# Questions at the Surface of a RelE/ParE Family Toxin

Which residue of this target should catch our eye first? A phenylalanine on a helix: large, aromatic and greasy, the kind of side chain a binder can press against. Around it lie other greasy residues, but also arginines and glutamates, so a binder here has to satisfy both grease and charge. The target is a type II toxin-antitoxin system toxin of the RelE/ParE family, from Methanoregulaceae, and the binder is a nanobody. Every structure and every binding effect described here is computed; none has been measured in a laboratory.

The target's sequence: MPWTLIYSPRAFHQIRDLPEATRKRVLEKLEGLADKPLLHLRKLKDSPLYSFRTGDYRVLCALSTKKLIICVVKIGHRKNVYKDI

The starting nanobody's sequence: EVQLLESGGGLVQAGDSLRLSCAASGRTSLIAVMGWFRQAPGKEREFVAAIGWGLGRTYYADSVKGRFTISRDNAKNTVYLQMNSLKPEDTAIYYCAAIDLSRPQVPGSEEFYSYWGQGTQVTVSS

Backbone model:
Amino acid sequence: MPWTLIYSPRAFHQIRDLPEATRKRVLEKLEGLADKPLLHLRKLKDSPLYSFRTGDYRVLCALSTKKLIICVVKIGHRKNVYKDI
Amino acid sequence: EVQLLESGGGLVQAGDSLRLSCAASGRTSLIAVMGWFRQAPGKEREFVAAIGWGLGRTYYADSVKGRFTISRDNAKNTVYLQMNSLKPEDTAIYYCAAIDLSRPQVPGSEEFYSYWGQGTQVTVSS
């Protein structure tokens, strides 16, 4: 509840284009992170980003611990999602 | 685009119950939060209640806690506001509103709601 969830323009379009079942699961997991995101996210090596997985998909987030913001940066298939970060 | 249509308003006596409905249509898969606001004559519009579209987490203004219950029916893309123990001070136009995924998800903050219904009048007489 204390953390605010927002989506980058890129992530918003990626969520819109997900298969419906996958989109529902991603959104539910993101809503469930809001109270204690650091317990459920994994810090990426050599990147300021965090991630979680659901099936073959990965969701990349930036966190502002000072502002209590979770910014969803990128969503994609595990094979592709880490490119360009 | 999302359209919101409220229904269920009316005139009731103090102590009565009333249930409001808000049906969403259009591109509803992108809704993150749906909520209710109200505006009494001569007053600013105020937050009443909201529900998250994912896990269904609920939020209430202090003035309505314990008396009002927000719920949803995902199959009908509809939210409900059950209003019990109504008081004359609950008299207002009640607006349904929604936050989509492109906005910060702060359920109590009117400025983040992108879609608004036309409102339904609730009048509670003493």
């Amino acid at each position: 509840m204390p953390w605010t969830l927002i989506y980058s323009p890129r992530a918003f379009h990626q969520i819109r284009d997900l298969p419906e079942a996958t989109r529902k699961r991603v959104l539910e997991k993101l809503e469930g992170l809001a109270d204690k995101p650091l317990l459920h996210l994994r810090k990426l090596k050599d990147s300021p980003l965090y991630s979680f997985r659901t099936g073959d998909y990965r969701v990349l987030c930036a966190l502002s611990t000072k502002k209590l913001i979770i910014c969803v940066v990128k969503i994609g298939h595990r094979k592709n999602v880490y490119k360009d970060i | 685009e999302v359209q919101l249509l409220e229904s269920g308003g009316g005139l009731v006596q103090a102590g009565d119950s009333l249930r409001l409905s808000c049906a969403a249509s259009g591109r509803t898969s992108l809704i993150a939060v749906m909520g209710w606001f109200r505006q009494a004559p001569g007053k600013e519009r105020e937050f009443v209640a909201a529900i998250g579209w994912g896990l269904g987490r609920t939020y209430y203004a202090d003035s309505v806690k314990g008396r009002f219950t927000i719920s949803r029916d995902n199959a009908k893309n509809t939210v409900y506001l059950q209003m019990n123990s109504l008081k004359p001070e609950d008299t207002a136009i009640y607006y349904c509103a929604a936050i989509d995924l492109s906005r910060p998800q702060v359920p109590g903050s009117e400025e983040f709601y992108s879609y608004w219904g036309q409102g339904t009048q609730v009048t509670v007489s003493s």

Residues are counted sequentially along each chain. The phenylalanine is the target's Phe12. In the starting model, the binder's Leu30, Leu101 and Ser102 all rest against it. This starting binder is our first reference; a design replaces it only if it is predicted to do better.

1. Does S29T + G56R compromise binding relative to the reference? In the first binding loop, Ser29 only grazes the target's Arg23; in the second, Gly56 just brushes Glu31. Yes, the prediction is that it compromises binding, and the reference stays. The model settles on no reliable placement for either new residue. An arginine near Glu31 should suit on charge alone, so the contacts don't explain the loss.

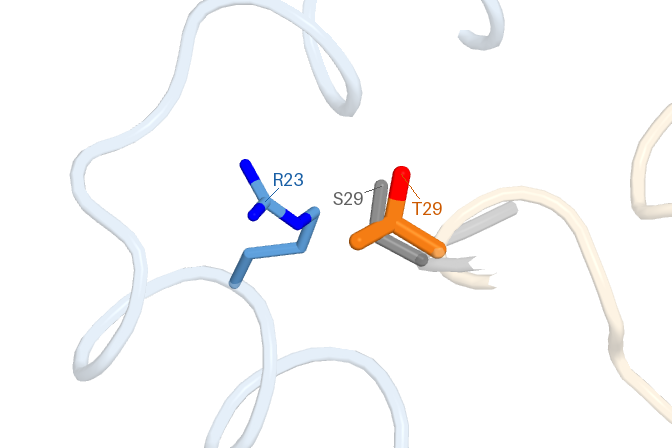
S29T near the target's Arg23, with the old side chain in gray, the new one in orange and the target's residue in blue. In every panel, a dashed line is a polar contact in that particular model; the text counts only contacts that most of the models share.

2. Could you be kind and say whether after L101V the binder attaches to the target better than before? Leu101, in the third loop, nestles among the target's Tyr7, Phe12 and Leu27. No, it is predicted to attach less well, and the reference stays. Val101 has no dependable modelled position. Valine is greasy too, but smaller, so it may fill this pocket less completely.

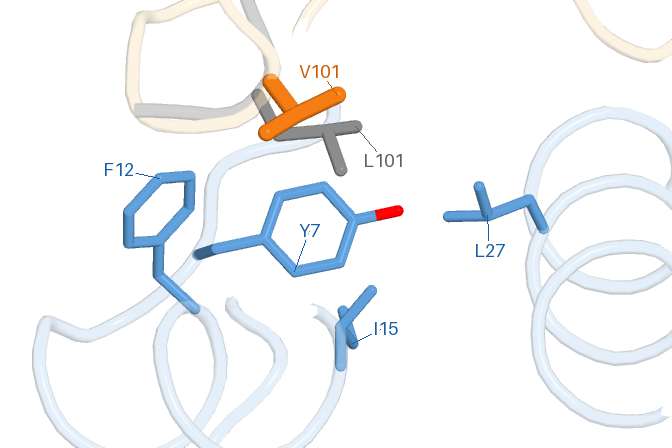
L101V laid onto the earlier design's pose, with the target's Tyr7, Phe12, Ile15 and Leu27.

3. Hypothetically, would R27Y + Y59F + L101W make this binder worse at binding the target or better? Arg27 sits close to the target's Arg16, positive beside positive. Tyr59 has no steady contact, and Leu101 holds its greasy spot by Phe12. Worse, says the prediction, so the reference stays. None of the three new residues is placed with confidence. Tryptophan may be too bulky for leucine's place, but three mutations came together and none can be singled out.

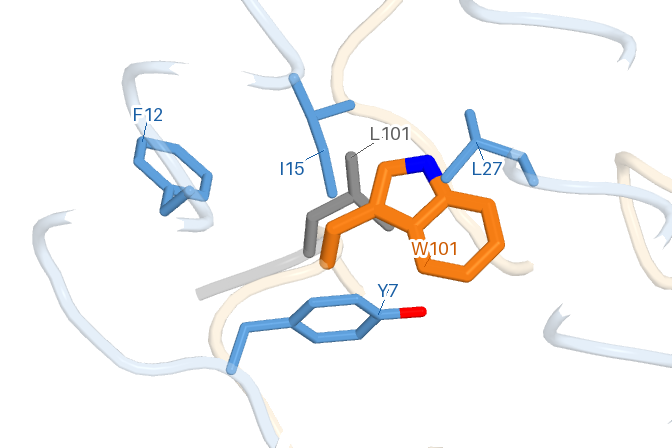
L101W beside the target's Tyr7, Phe12, Ile15 and Leu27.

4. Would the L30F + Y59K variant bind the target less well than the reference? Leu30, in the first loop, lies against the target's Phe12 and Arg16, while Tyr59 touches nothing steadily. Yes, less well, by prediction, and the reference stays. Again the model gives neither newcomer a trustworthy position. Phenylalanine is greasy like leucine but larger and more rigid, which may fit poorly; the lysine could equally be at fault.

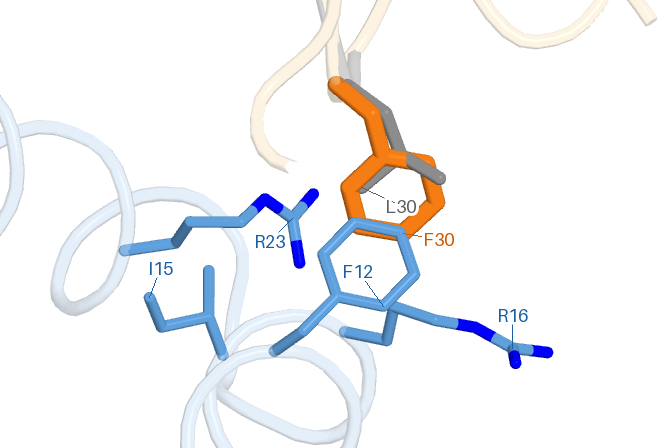
L30F near the target's Phe12, Ile15, Arg16 and Arg23.

5. Would L55I + L101V hurt how this binder sticks to the target? Leu55, in the second loop, leans on the target's Glu28 and Glu31, and its backbone hydrogen-bonds to Glu31. Leu101 we know. No, likely no real effect: the prediction is about level, so the reference stays. Neither new side chain has a reliable position. Both swaps keep the greasy character, which may be why little changes. Notice, too, that Val101 does not always bring a predicted loss.

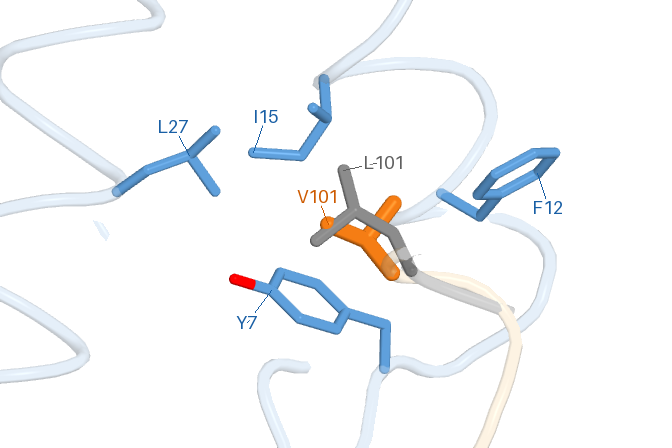
L101V with the target's Tyr7, Phe12, Ile15 and Leu27.

6. Predict the direction in which R27Q + R57I shifts affinity for the target. Arg27 faces the like charge of Arg16, whereas Arg57, in the second loop, forms a salt bridge with the target's Asp35. Upward; affinity likely rises, and this design becomes the reference. Gln27 makes no steady contact. Ile57 gives up the salt bridge, but rests against Glu31 and hydrogen-bonds to it through its backbone. Easing the repulsion at Arg16 may help, though the pair shares the credit.

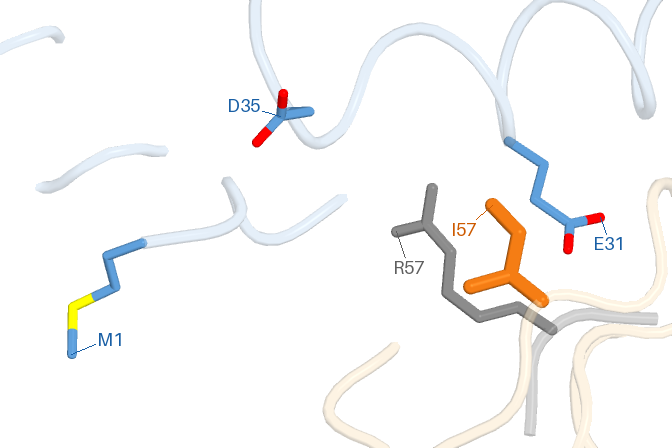
R57I near the target's Met1, Glu31 and Asp35.

7. Does G56R + S102N compromise binding relative to the reference? Gly56 lightly brushes the target's Glu31, and Ser102, in the third loop, sits against Phe12. Yes, and by a large predicted margin; the reference stays. The model finds no dependable placement for either residue. Asparagine is larger than serine and may crowd Phe12, but this pair can't tell us which mutation does the damage.

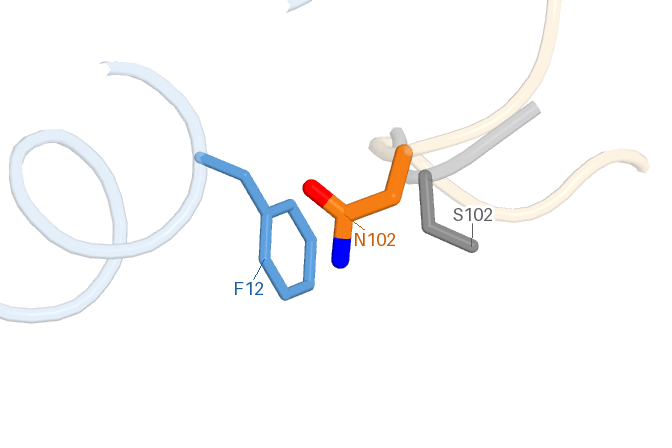
S102N laid onto the earlier design's pose, with the target's Phe12.

8. Could you be kind and say whether after Q105N + V106R the binder attaches to the target better than before? Gln105 pairs backbone to backbone with the target's Leu5 and lies against it; its neighbor Val106 rests on Thr4. No, about as before, by prediction, so the reference stays. Asn105 keeps the backbone pairing, and Arg106 both hydrogen-bonds to Thr4 and lies along it. Leu101 also gains contact with Ile15. Perhaps position 105 works mainly through its backbone, which a side-chain swap can leave intact.

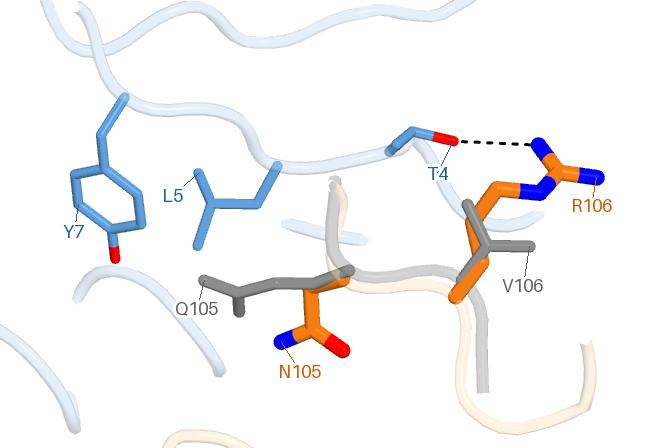
Q105N and V106R beside the target's Thr4, Leu5 and Tyr7.

9. Hypothetically, would G52L + S102Y + P104V make this binder worse at binding the target or better? Gly52, in the second loop, just reaches Glu31. Ser102 sits against Phe12, and Pro104 against the target's Ile6. Much worse, the prediction says, and the reference stays. No new residue has a reliable position. Two of the three swaps add considerable bulk, which may be hard to accommodate, but the blame can't be divided.

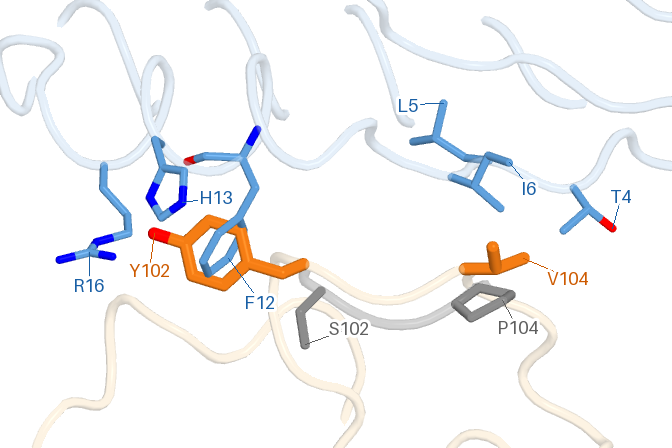
P104V and S102Y laid onto the earlier design's pose, with the target's Thr4, Leu5, Ile6, Phe12, His13 and Arg16.

10. Would the G54A variant bind the target less well than the reference? Gly54, with no side chain to offer, hydrogen-bonds to the target's Glu31 through its backbone. No, it is predicted to bind better, and it becomes the reference. Ala54 keeps that bond and now also touches Leu27, Glu28 and Glu31, although Leu30 loses its contact with Phe12. With only one mutation here, the gain belongs to it, and the small added methyl group is a likely reason.

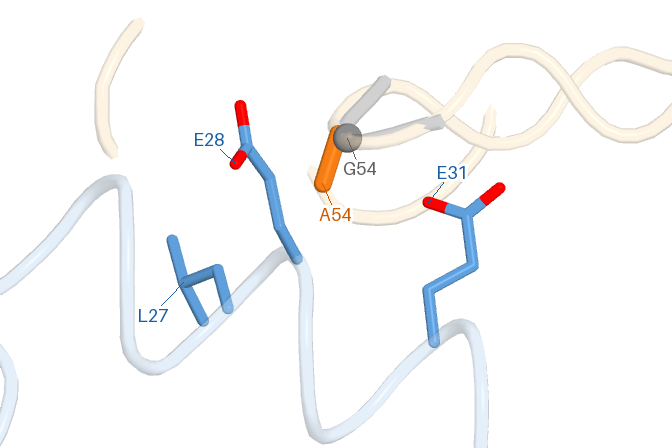
G54A with the target's Leu27, Glu28 and Glu31.

11. Would L30V hurt how this binder sticks to the target? In the current reference, Leu30 still lies against Arg16. Yes, it's predicted to hurt, and badly; the reference stays. Val30 has no steady contact with the target at all. Valine is shorter than leucine, so it probably fails to reach Arg16.

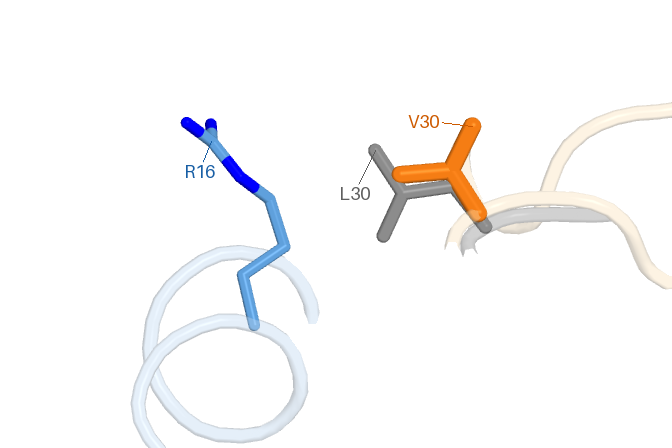
L30V near the target's Arg16.

12. Predict the direction in which S29Q + A54L + L55Q shifts affinity for the target. Ser29 grazes Arg23, Ala54 touches Leu27, Glu28 and Glu31, and Leu55 leans on the two glutamates. Both 54 and 55 also hydrogen-bond to Glu31 through their backbones. Downward; affinity likely drops sharply, and the reference stays. Yet much survives: both backbone bonds remain, Gln55's side chain bonds to the backbone of Glu28, and Trp53's backbone gains a bond to Glu31. Gly56 and Ile57, however, lose theirs. Bulkier Leu54 may disturb the loop, but the trio leaves that open.

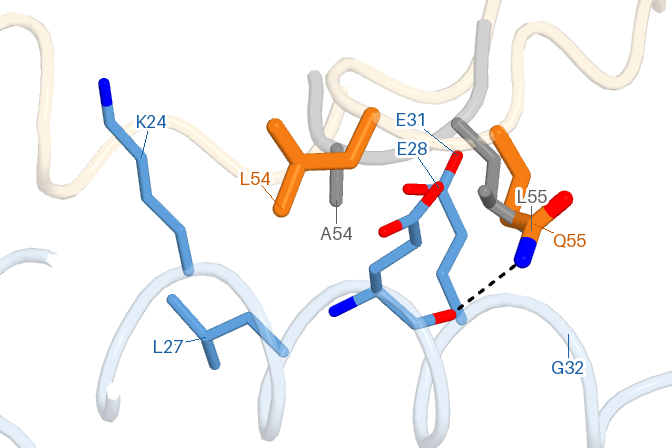
A54L and L55Q with the target's Lys24, Leu27, Glu28, Glu31 and Gly32.

13. Does L55E + P104R compromise binding relative to the reference? Leu55 leans on Glu28 and Glu31 and holds its backbone bond to Glu31; Pro104 lies against Ile6. Yes, severely, by prediction, so the reference stays. Neither replacement is placed with confidence. A glutamate facing two glutamates invites repulsion, and an arginine is a poor match for greasy Ile6; either could contribute.

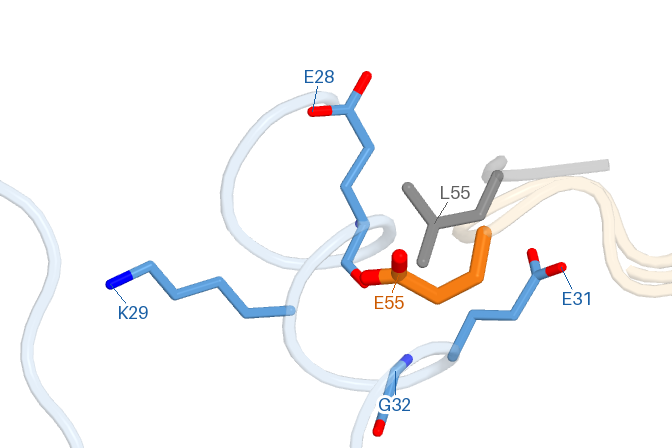
L55E laid onto the earlier design's pose, with the target's Glu28, Lys29, Glu31 and Gly32.

14. Could you be kind and say whether after G52L + V106F the binder attaches to the target better than before? Gly52 just reaches Glu31, and Val106 rests on Thr4. No, less well, the prediction says, and the reference stays. The binder shifts to a different pose: Leu52 now meets Ile6, and Phe106 sits among Tyr7, Phe12, Ile15 and Leu27. A large aromatic side chain may be drawn to that greasy patch, at the expense of the original arrangement.

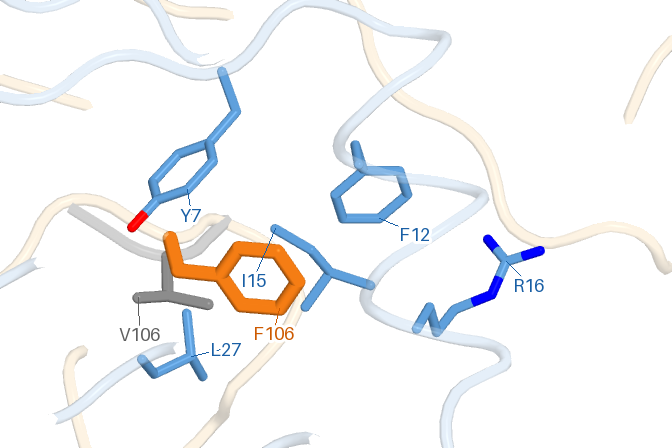
V106F, with the old binder laid onto the new pose, near the target's Tyr7, Phe12, Ile15, Arg16 and Leu27.

15. Hypothetically, would G52S + I57R + Q105T make this binder worse at binding the target or better? Gly52 just reaches Glu31, Ile57 contacts Glu31 with side chain and backbone, and Gln105 pairs with Leu5. Better, and by a large predicted margin; this becomes the reference. Ser52 hydrogen-bonds to Glu31, Arg57 restores the salt bridge to Asp35, and Thr105 keeps the backbone pairing. Leu30 regains Phe12, while Ala54 and Gly56 lose their backbone bonds to Glu31 and Val106 lets go of Thr4. The new polar and charged partners plausibly outweigh those losses, but the credit is shared.

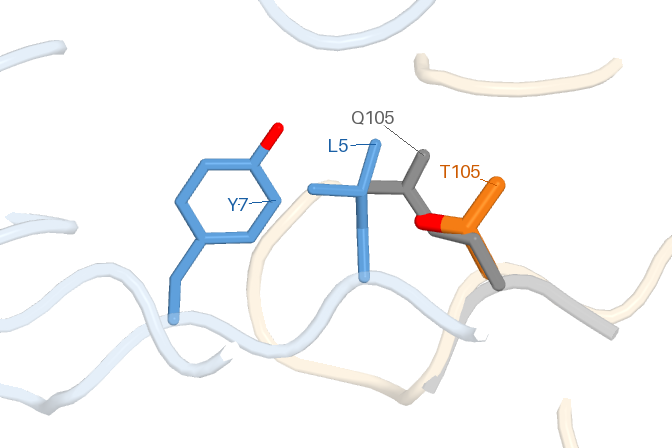
Q105T beside the target's Leu5 and Tyr7.

16. Would the S52N variant bind the target less well than the reference? Ser52 hydrogen-bonds to Glu31. Yes, far less well, by prediction, and the reference stays. Asn52 still lies against Glu31, but the hydrogen bond is gone. Asparagine is polar too, so polarity alone is not enough; its larger size may be what spoils the fit.

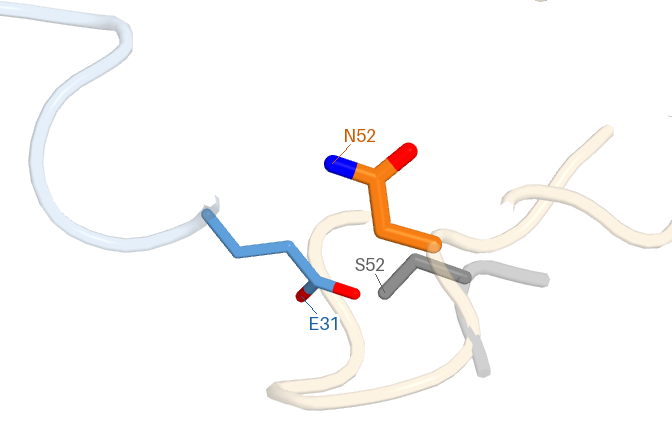
S52N near the target's Glu31.

17. Would L55V + S102A hurt how this binder sticks to the target? Leu55 leans on Glu28 and Glu31 with its backbone bonded to Glu31, and Ser102 sits against Phe12. Yes, it's predicted to hurt a great deal, and the reference stays. Here is the puzzle: Val55 and Ala102 keep all those contacts, and the model even adds others, including a bond from Thr105's side chain to the backbone of Leu5. The contacts don't explain this loss.

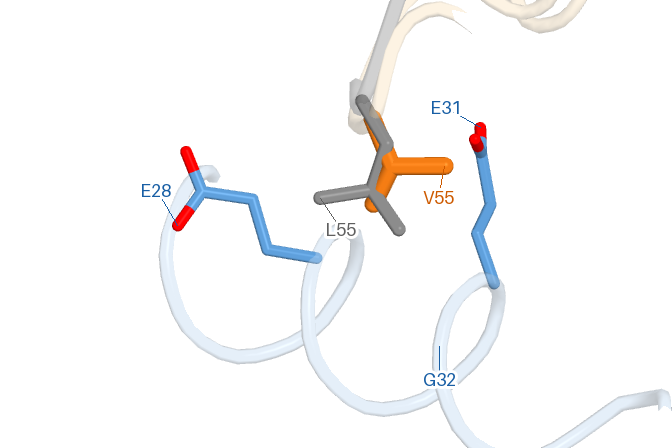
L55V with the target's Glu28, Glu31 and Gly32.

So which design is predicted best overall? The one carrying G52S + G54A + R27Q + Q105T relative to the start, with Arg57 back in its original place. It is predicted to bind far better than the starting nanobody, with a confident modelled interface.

The best design's sequence: EVQLLESGGGLVQAGDSLRLSCAASGQTSLIAVMGWFRQAPGKEREFVAAISWALGRTYYADSVKGRFTISRDNAKNTVYLQMNSLKPEDTAIYYCAAIDLSRPTVPGSEEFYSYWGQGTQVTVSS

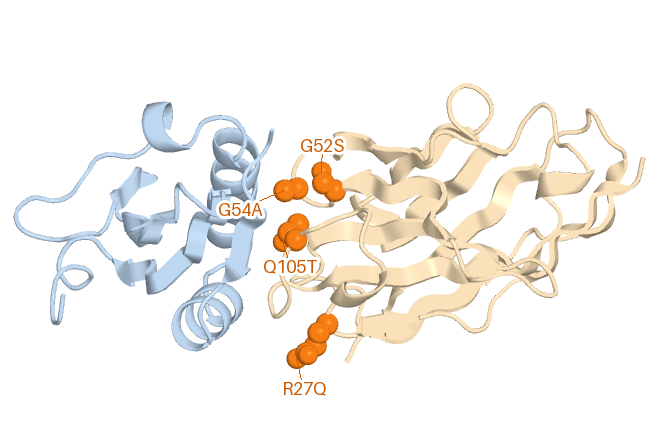
The whole final complex, with the target in pale blue, the binder in pale orange and the side chains that differ from the start as orange spheres.

What, then, does this target want from a binder? Around Phe12, the predictions favor leucine at 30 and 101. Valine at 30 is costly on its own; at 101 it loses alone but comes out level alongside L55I. Larger aromatics at either position appear only in losing combinations.

Facing Glu31, they favor small residues: serine at 52, where asparagine clearly fails, and alanine at 54, where the gain over glycine is isolated. Leucine at either position appears only in losing groups. At 55, keep leucine; isoleucine may be tolerated, while glutamate, glutamine and valine all arrive in designs that fall far behind.

At 57, arginine suits Asp35, though isoleucine also featured in an improvement. At 27, neutral glutamine seems a safer neighbor for Arg16 than arginine, with the evidence shared. Serine at 102 and proline at 104 are best left alone, since every combination that changes them does much worse. Position 105 looks forgiving as long as its backbone keeps its pairing with Leu5. Above all, avoid adding bulk near Glu31 or negative charge beside Glu28 and Glu31.